# A minibinder against a JAB domain protein from Nitrososphaerota

The binder covers a surface where a target helix runs beside a stretch of strand, with a tyrosine and several leucines in the middle and polar and charged side chains around the rim. The target is a JAB domain-containing protein from Nitrososphaerota, and the binder is a 76-residue minibinder. Every structure and binding outcome described here is computed, not measured.

Target sequence: MVAKMIYISRDVVNGMLTYFRSLHPREGILLMRGKVKKDAIYVEQLILPPRPTLAEDFSSFSPYDLPLDLSVLGIAHSHPNGVQKPSLEDLSNFYGRFMVIATYPYRSEADIGVFDREGNRVAFKVI

Starting binder: QRTYDVTVEVEQKTSQLYKAFVDVDGEKFELPAFLNANEKKVTTPAEKKRDGGPLLVTVTLERDGDTVTATVTVRQ

A model of the two together, with the target as the first chain:
């Protein structure tokens, strides 16, 4: 995503980090929504993906549960092991314009990375 | 085909993130929900797997001025 600058609102950063921290040490997944402009992308909203169960035996998230027509900027997920780098599985499940990875200890934007479809780190700013 | 005794309380965790504390016939759950700044209402559907078949639980958050309220619907 070299052509457009990515801006993530402070509210999204705070919401994302708080959500993933509450799930630790389990992985979490969020969808990102916002605005795409000529020179910039603004991440403004977080959406919970569809969940197959509310029972204590938590079921995994399925890509087939994503709304087909929903305009989503990408997927944000957490790495409890603290590795701010997409796995091969993360790249094979890439969706949207970019991927966000939040890492333990989920304290600030330093614990957030943005990556393109090839797994390259992409710059972003918090606004 | 069945009635459920349902209660819900909501706690705001961030400007956008809420946690709903749901009680269905004495069984307690916690559900996250995002009500984004420009939204007045969000509905978060989910399924709870049970031995008698899935239970569809829907939490709706609604903004009215400075107040956010939650309602819960349970279906089989």
């Amino acid at each position: 995503m070299v052509a457009k600058m990515i801006y993530i609102s402070r509210d999204v950063v705070n919401g994302m980090l708080t959500y993933f921290r509450s799930l630790h040490p389990r992985e979490g997944i969020l969808l990102m929504r916002g605005k795409v402009k000529k020179d910039a992308i603004y991440v403004e909203q977080l959406i919970l993906p569809p969940r197959p169960t509310l029972a204590e035996d938590f079921s995994s998230f399925s890509p087939y549960d994503l709304p087909l027509d929903l305009s989503v900027l990408g997927i944000a997920h957490s790495h409890p092991n603290g590795v701010q780098k997409p796995s091969l599985e993360d790249l094979s499940n890439f969706y949207g314009r970019f991927m966000v990875i939040a890492t333990y200890p989920y304290r600030s934007e330093a614990d957030i990375g943005v990556f393109d479809r090839e797994g390259n780190r992409v710059a972003f700013k918090v606004i | 085909q069945r009635t459920y005794d349902v209660t819900v309380e909501v706690e705001q965790k961030t400007s956008q993130l809420y946690k709903a504390f749901v009680d269905v016939d004495g069984e307690k759950f916690e559900l996250p929900a995002f009500l984004n700044a420009n939204e007045k209402k969000v509905t978060t559907p989910a399924e709870k797997k049970r031995d008698g078949g899935p239970l569809l639980v829907t939490v709706t958050l609604e903004r009215d001025g400075d107040t956010v309220t939650a309602t819960v619907t349970v279906r089989q």

At the start, binder F34 sits among target G15, Y19, L30, L46 and L48, with binder T14, L17 and P32 also lying against the helix. Binder S15, Q16 and N36 supply hydrogen bonds, and binder L31 and A46 rest on target L54. Each variant is made from the best design so far, called the parent, and every substitution is in the binder.

## The helix face and its flanks

K28Y replaces a strand 3 lysine that only grazes target E56. Against the target, this form is predicted to perform far worse than the parent. No reliable bound arrangement emerges, and so slight an original contact does not explain why.

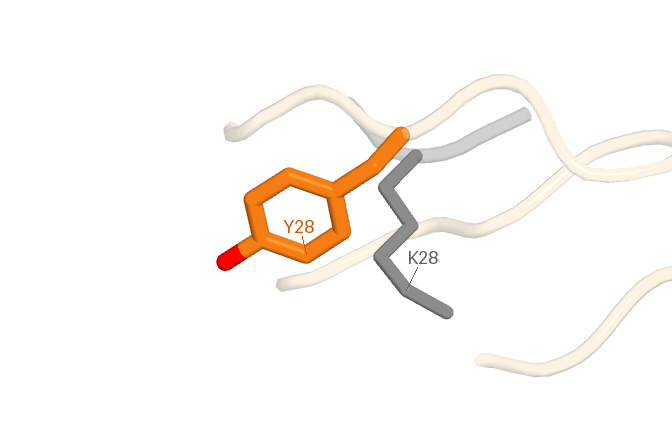
K28Y, with no target residue near enough to draw; close-ups show the old side chain in gray, the new one in orange and target residues in blue. These views use one predicted model apiece and draw its polar contacts as dashes; the description keeps to bonds found in a majority of the models.

L17I changes the strand 2 leucine that lies against target T18 and Y19. Taken on its own, it appears to disfavor binding strongly in the model, which finds no convincing placement for the binder. Isoleucine is equally hydrophobic but branches closer to the backbone, so leucine's shape and reach probably matter against this helix.

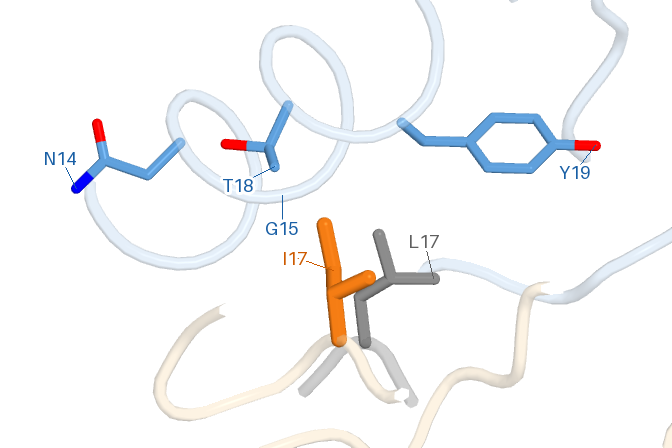
L17I beside target G15, T18 and Y19.

F34W enlarges the strand 3 ring that sits between the target's helix and its L30, L46 and L48. The predicted effect is a large reduction in binding. The complex is too uncertain to give new contacts, but the indole may be too bulky for the space.

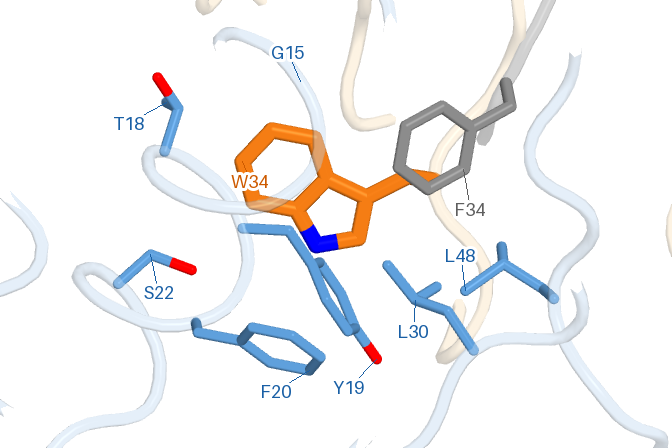
F34W near target G15, Y19, L30 and L48.

E47V removes a strand 4 glutamate in marginal contact with target T53 and L54. Grafting it onto the parent is expected to loosen the grip on the target, though less severely than the preceding substitutions. The binder's position becomes uncertain. Losing a negative charge may contribute, but these contacts do not establish that.

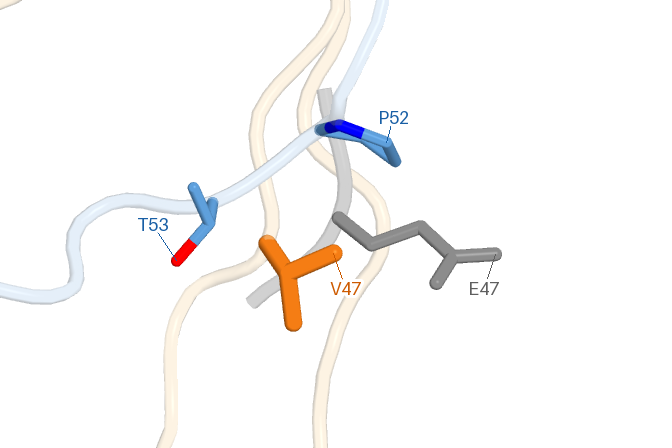
E47V beside target P52 and T53.

F34Y adds a hydroxyl to the ring that contacts target G15, Y19 and the leucine cluster. Predicted affinity falls sharply, and no dependable complex forms in the model. A likely reason is that the hydroxyl needs both room and a hydrogen-bond partner, which a leucine-lined patch is poorly placed to offer.

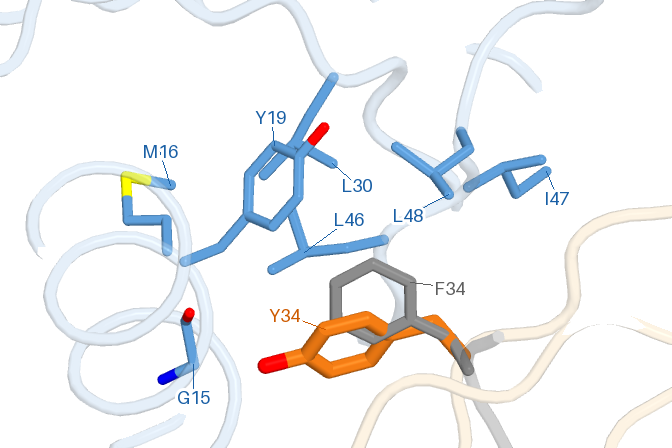
F34Y among target G15, Y19, L30, L46 and L48.

L17A and A33M come together, shortening the leucine on target T18 and Y19 and lengthening a strand 3 alanine that brushes target L48. The modelled complex shows badly impaired binding and no settled geometry. Lost helix packing would agree with L17I, but the two substitutions cannot be separated.

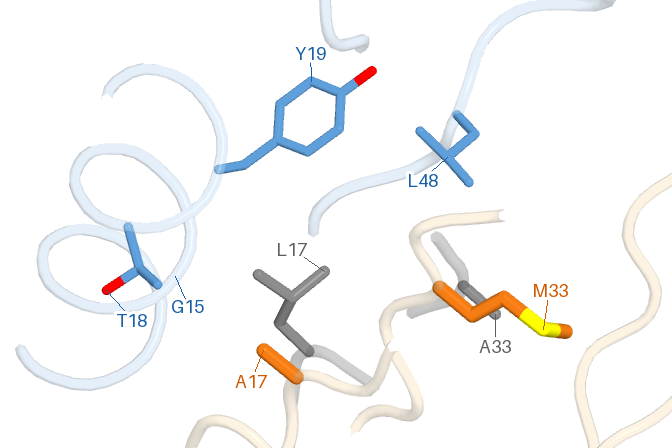
L17A and A33M near target T18, Y19 and L48.

## The outer loop and the strand edge

K48R alters a strand 4 lysine that lightly skirts target L54, A55 and E56. This form is predicted to perform on a par with the parent. The binder shifts, and its arginine packs against target D57 and forms a salt bridge with it. An exposed ion pair competes with water, which may be why it adds nothing evident.

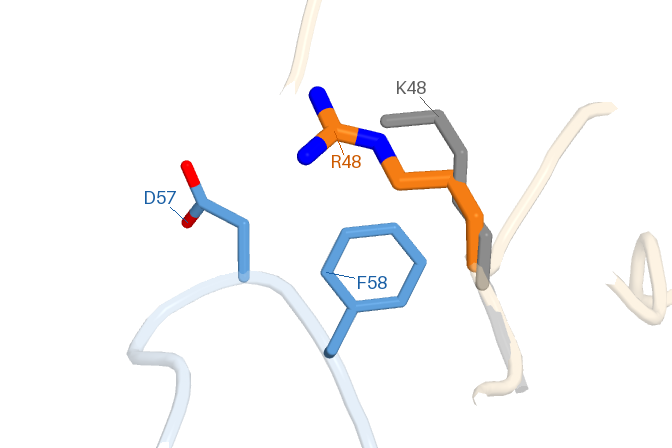
K48R near target D57 and F58.

K48F puts an aromatic ring in place of the same lysine, at the fringe of target L54 to E56. By itself, it appears binding-neutral in the model. The binder again moves, and the ring finds no lasting partner. Since lysine, arginine and phenylalanine fare alike, this position probably contributes little, and the parent keeps its lysine.

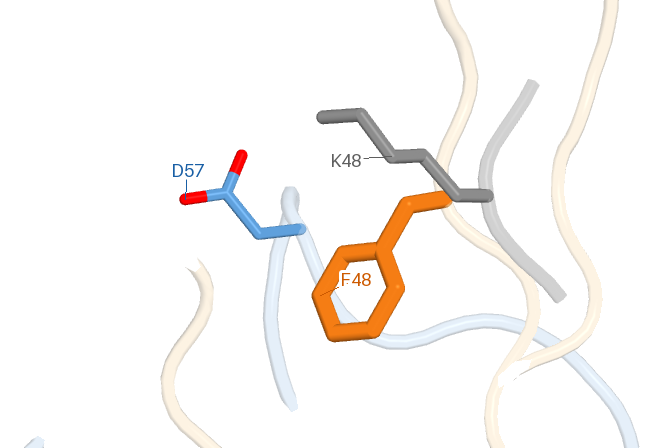
K48F near target D57.

N36Q lengthens a loop asparagine that leans on target Q45 and hydrogen-bonds to the backbone of target L46. The computed effect is a steep drop in binding, with no trustworthy placement. The amide survives, but an extra methylene may carry it past a backbone partner that has little freedom to follow.

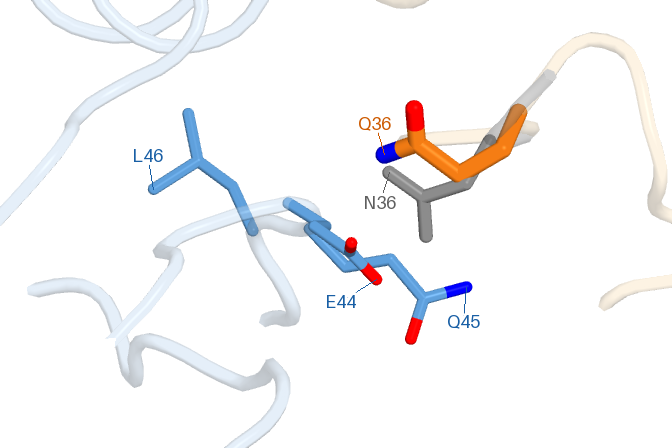
N36Q beside target E44, Q45 and L46.

N36L swaps that asparagine, with its contacts to target Q45 and L46, for a hydrophobic residue of similar size. The predicted grip becomes much looser, and the binder again lacks a clear position. Leucine's side chain cannot hydrogen-bond, so the two variants together suggest that the strand edge needs a polar group at a particular distance.

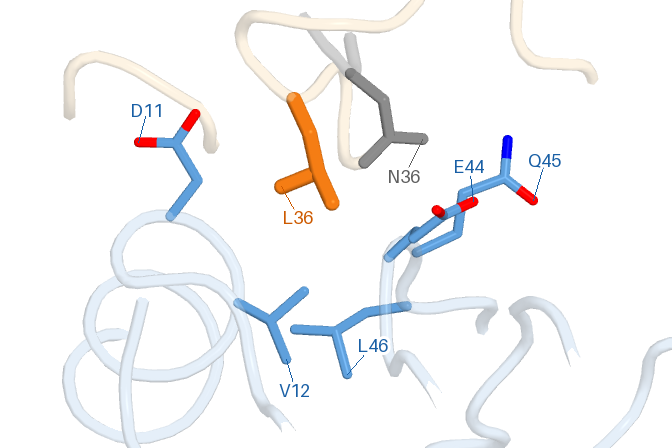
N36L near target V12, E44, Q45 and L46.

## The leucines and neighboring R51

F29I replaces a strand 3 phenylalanine that makes only glancing contact with target L54. Expected affinity is greatly reduced, and the modelled complex is unreliable. The interface contacts do not account for this; the ring may instead support the binder's own fold.

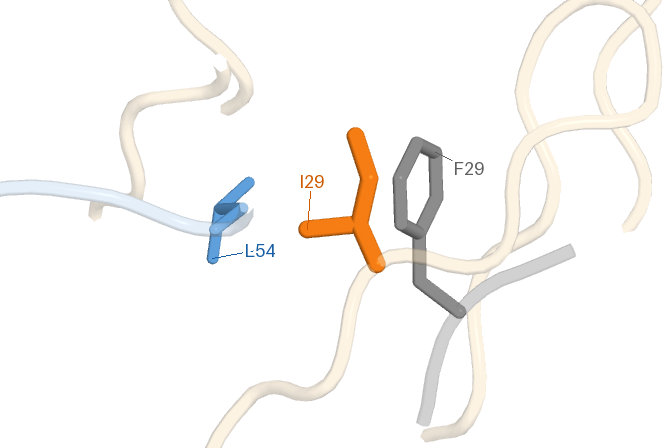
F29I near target L54.

F34L trades the central ring, set among target G15, Y19, L30, L46 and L48, for a smaller aliphatic group. The complex is predicted to bind far more weakly and has no well-defined arrangement. Hydrophobicity alone is evidently insufficient in this parent, and the side chain's shape probably matters too.

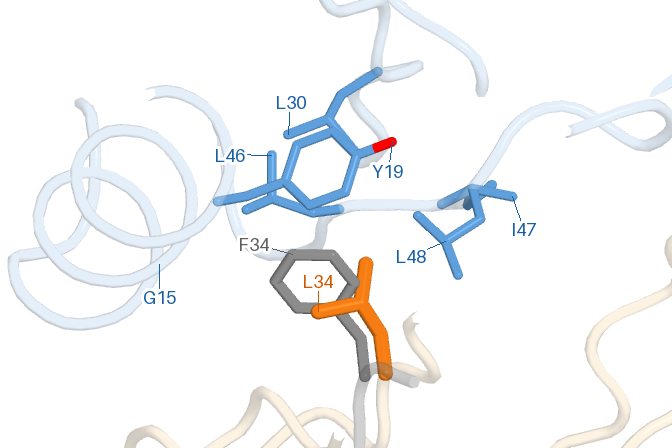
F34L among target Y19, L30, L46 and L48.

A46M extends a strand 4 alanine that rests on target L54. In the prediction, this form performs about as well as the parent. Methionine keeps that contact and reaches target P52, while binder N38 gains a hydrogen bond to target Q45. The rim seems to have room for a longer side chain without rewarding it, and the starting design remains the parent.

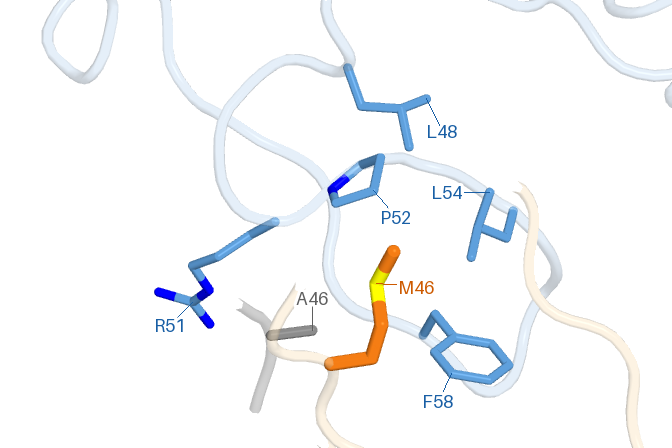
A46M near target R51, P52 and L54.

P45E replaces a strand 4 proline that has no consistent contact with the target. Taken alone, it appears to favor binding in the model, and this variant becomes the parent. The binder shifts, and its E45 and E47 both form salt bridges with target R51. Charge pairing may help, but so may removing proline, which lacks a backbone NH and fits strands poorly.

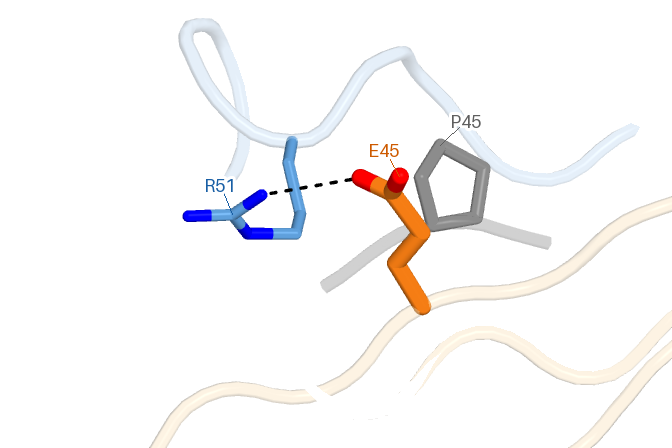
P45E beside target R51.

E45L exchanges the new glutamate, paired with target R51, for leucine. This does essentially nothing to predicted binding, although leucine makes no persistent target contact. The salt bridge from position 45 therefore looks dispensable. The earlier gain more plausibly comes from losing proline, or from the shift that pairs binder E47 with the arginine. The parent retains E45.

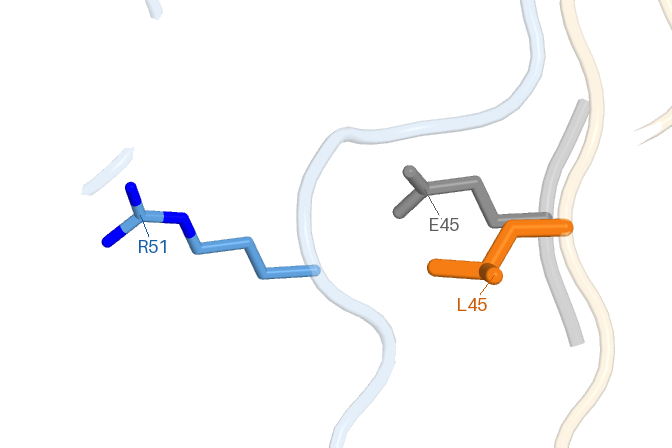
E45L beside target R51.

## The patch around target Y19

F34Y is now made in the E45 parent, again changing the ring between target Y19 and the leucines. The modelled grip loosens drastically, leaving no credible bound structure. The same result in both backgrounds supports the inference that a hydroxyl is unwelcome here.

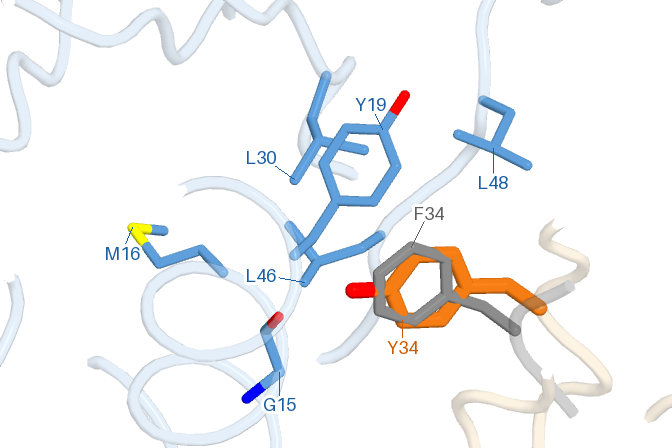
F34Y in the E45 background, among target Y19, L30, L46 and L48.

P32F replaces a strand 3 proline that contacts target Y19 and L48. Predicted affinity improves, and the substitution is carried forward. The ring lies against target Y19 and S22, and binder K13 now packs against target T18. Meanwhile, binder Q16 loses its hydrogen bond to the backbone of target E44, and binder F34 leaves target L48. Broader coverage of the helix probably outweighs these losses, and removing another strand proline may also help.

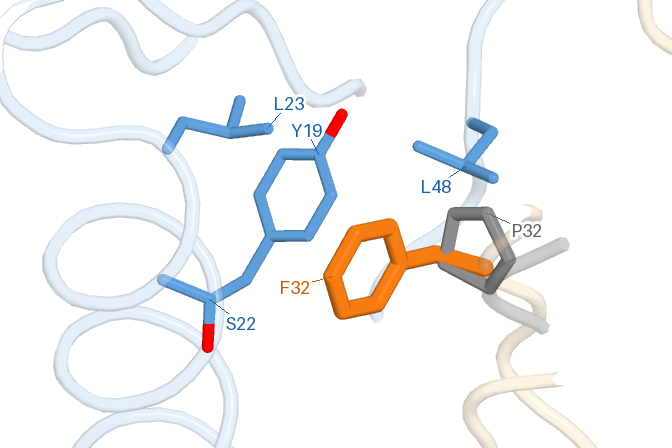
P32F near target Y19, S22, L23 and L48.

K13L and F34I are made together. The loop lysine rests on target T18, and the phenylalanine now contacts target G15, Y19, L30 and L46. The complex shows improved predicted binding, and both substitutions enter the parent. Binder L13 stays on target T18, binder I34 packs against target L46 and L48, and binder S15 loses its hydrogen bond to target D11. Neither substitution can be credited alone. With binder F32 covering target Y19, a compact, strand-favoring isoleucine may suffice at position 34, although F34L fared poorly in a different background.

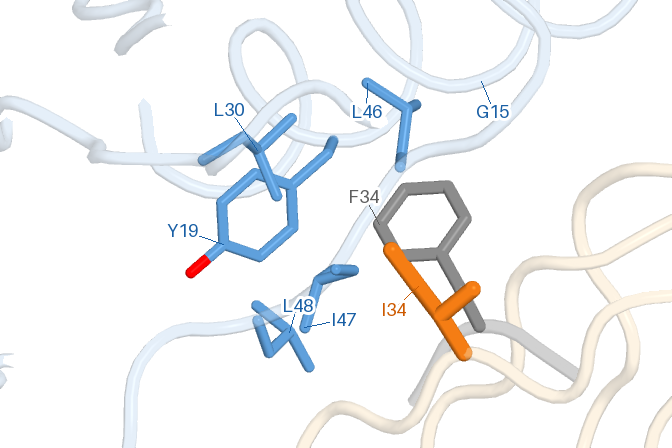
F34I among target Y19, L30, L46 and L48.

I34K puts lysine in place of the isoleucine on target L46 and L48. This form is predicted to perform far worse than the parent, and its placement is unresolved. Burying a charge among leucines, without a counter-charge, is the likely cost.

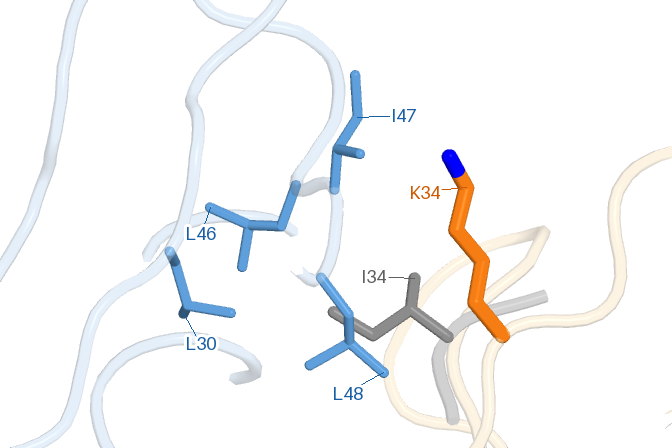
I34K near target L30, L46 and L48.

## The assembled interface

The best design carries K13L, P32F, F34I and P45E. It is predicted to bind far better than the starting design, with a confidently modelled interface.

Final binder: QRTYDVTVEVEQLTSQLYKAFVDVDGEKFELFAILNANEKKVTTEAEKKRDGGPLLVTVTLERDGDTVTATVTVRQ

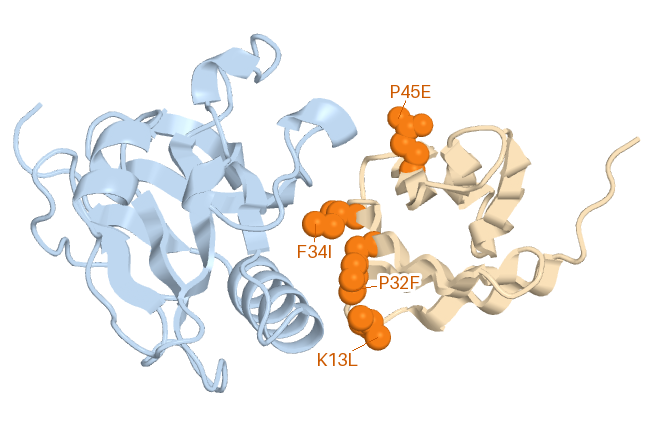
The final complex, with the target in pale blue, the binder in pale orange and side chains that differ from the start as orange spheres.

## What this target wants from a binder

The predictions favor well-fitted nonpolar coverage of the helix and the adjacent leucines. Binder L17 lies on target T18 and Y19, and even isoleucine is a poor replacement. Phenylalanine at binder position 32 spans target Y19, S22 and L23, while binder L13 and T14 add packing at target T18. Position 34 needs a hydrophobic side chain matched to its surroundings: phenylalanine in the starting design, or isoleucine on target L46 and L48 alongside binder L13 and F32. Tryptophan, tyrosine, leucine and lysine are all strongly disfavored there in the backgrounds tried.

At the target's strand edge, the predictions favor asparagine at binder position 36, hydrogen-bonded to the backbone of target L46. Near target R51, they favor keeping binder E47 and replacing binder P45, where glutamate and leucine do about equally well. The final model also pairs binder E30 with target R26 and binder E39 with target R33, and hydrogen-bonds binder Q16 to the target D11 backbone and binder N38 to target Q45, but no variant tests these residues.

The substitutions tried at binder positions 46 and 48 bring no predicted gain, even when they add contacts. Binder K28 and F29 call for caution: they hardly reach the target, yet the replacement tried at each carries a large predicted cost.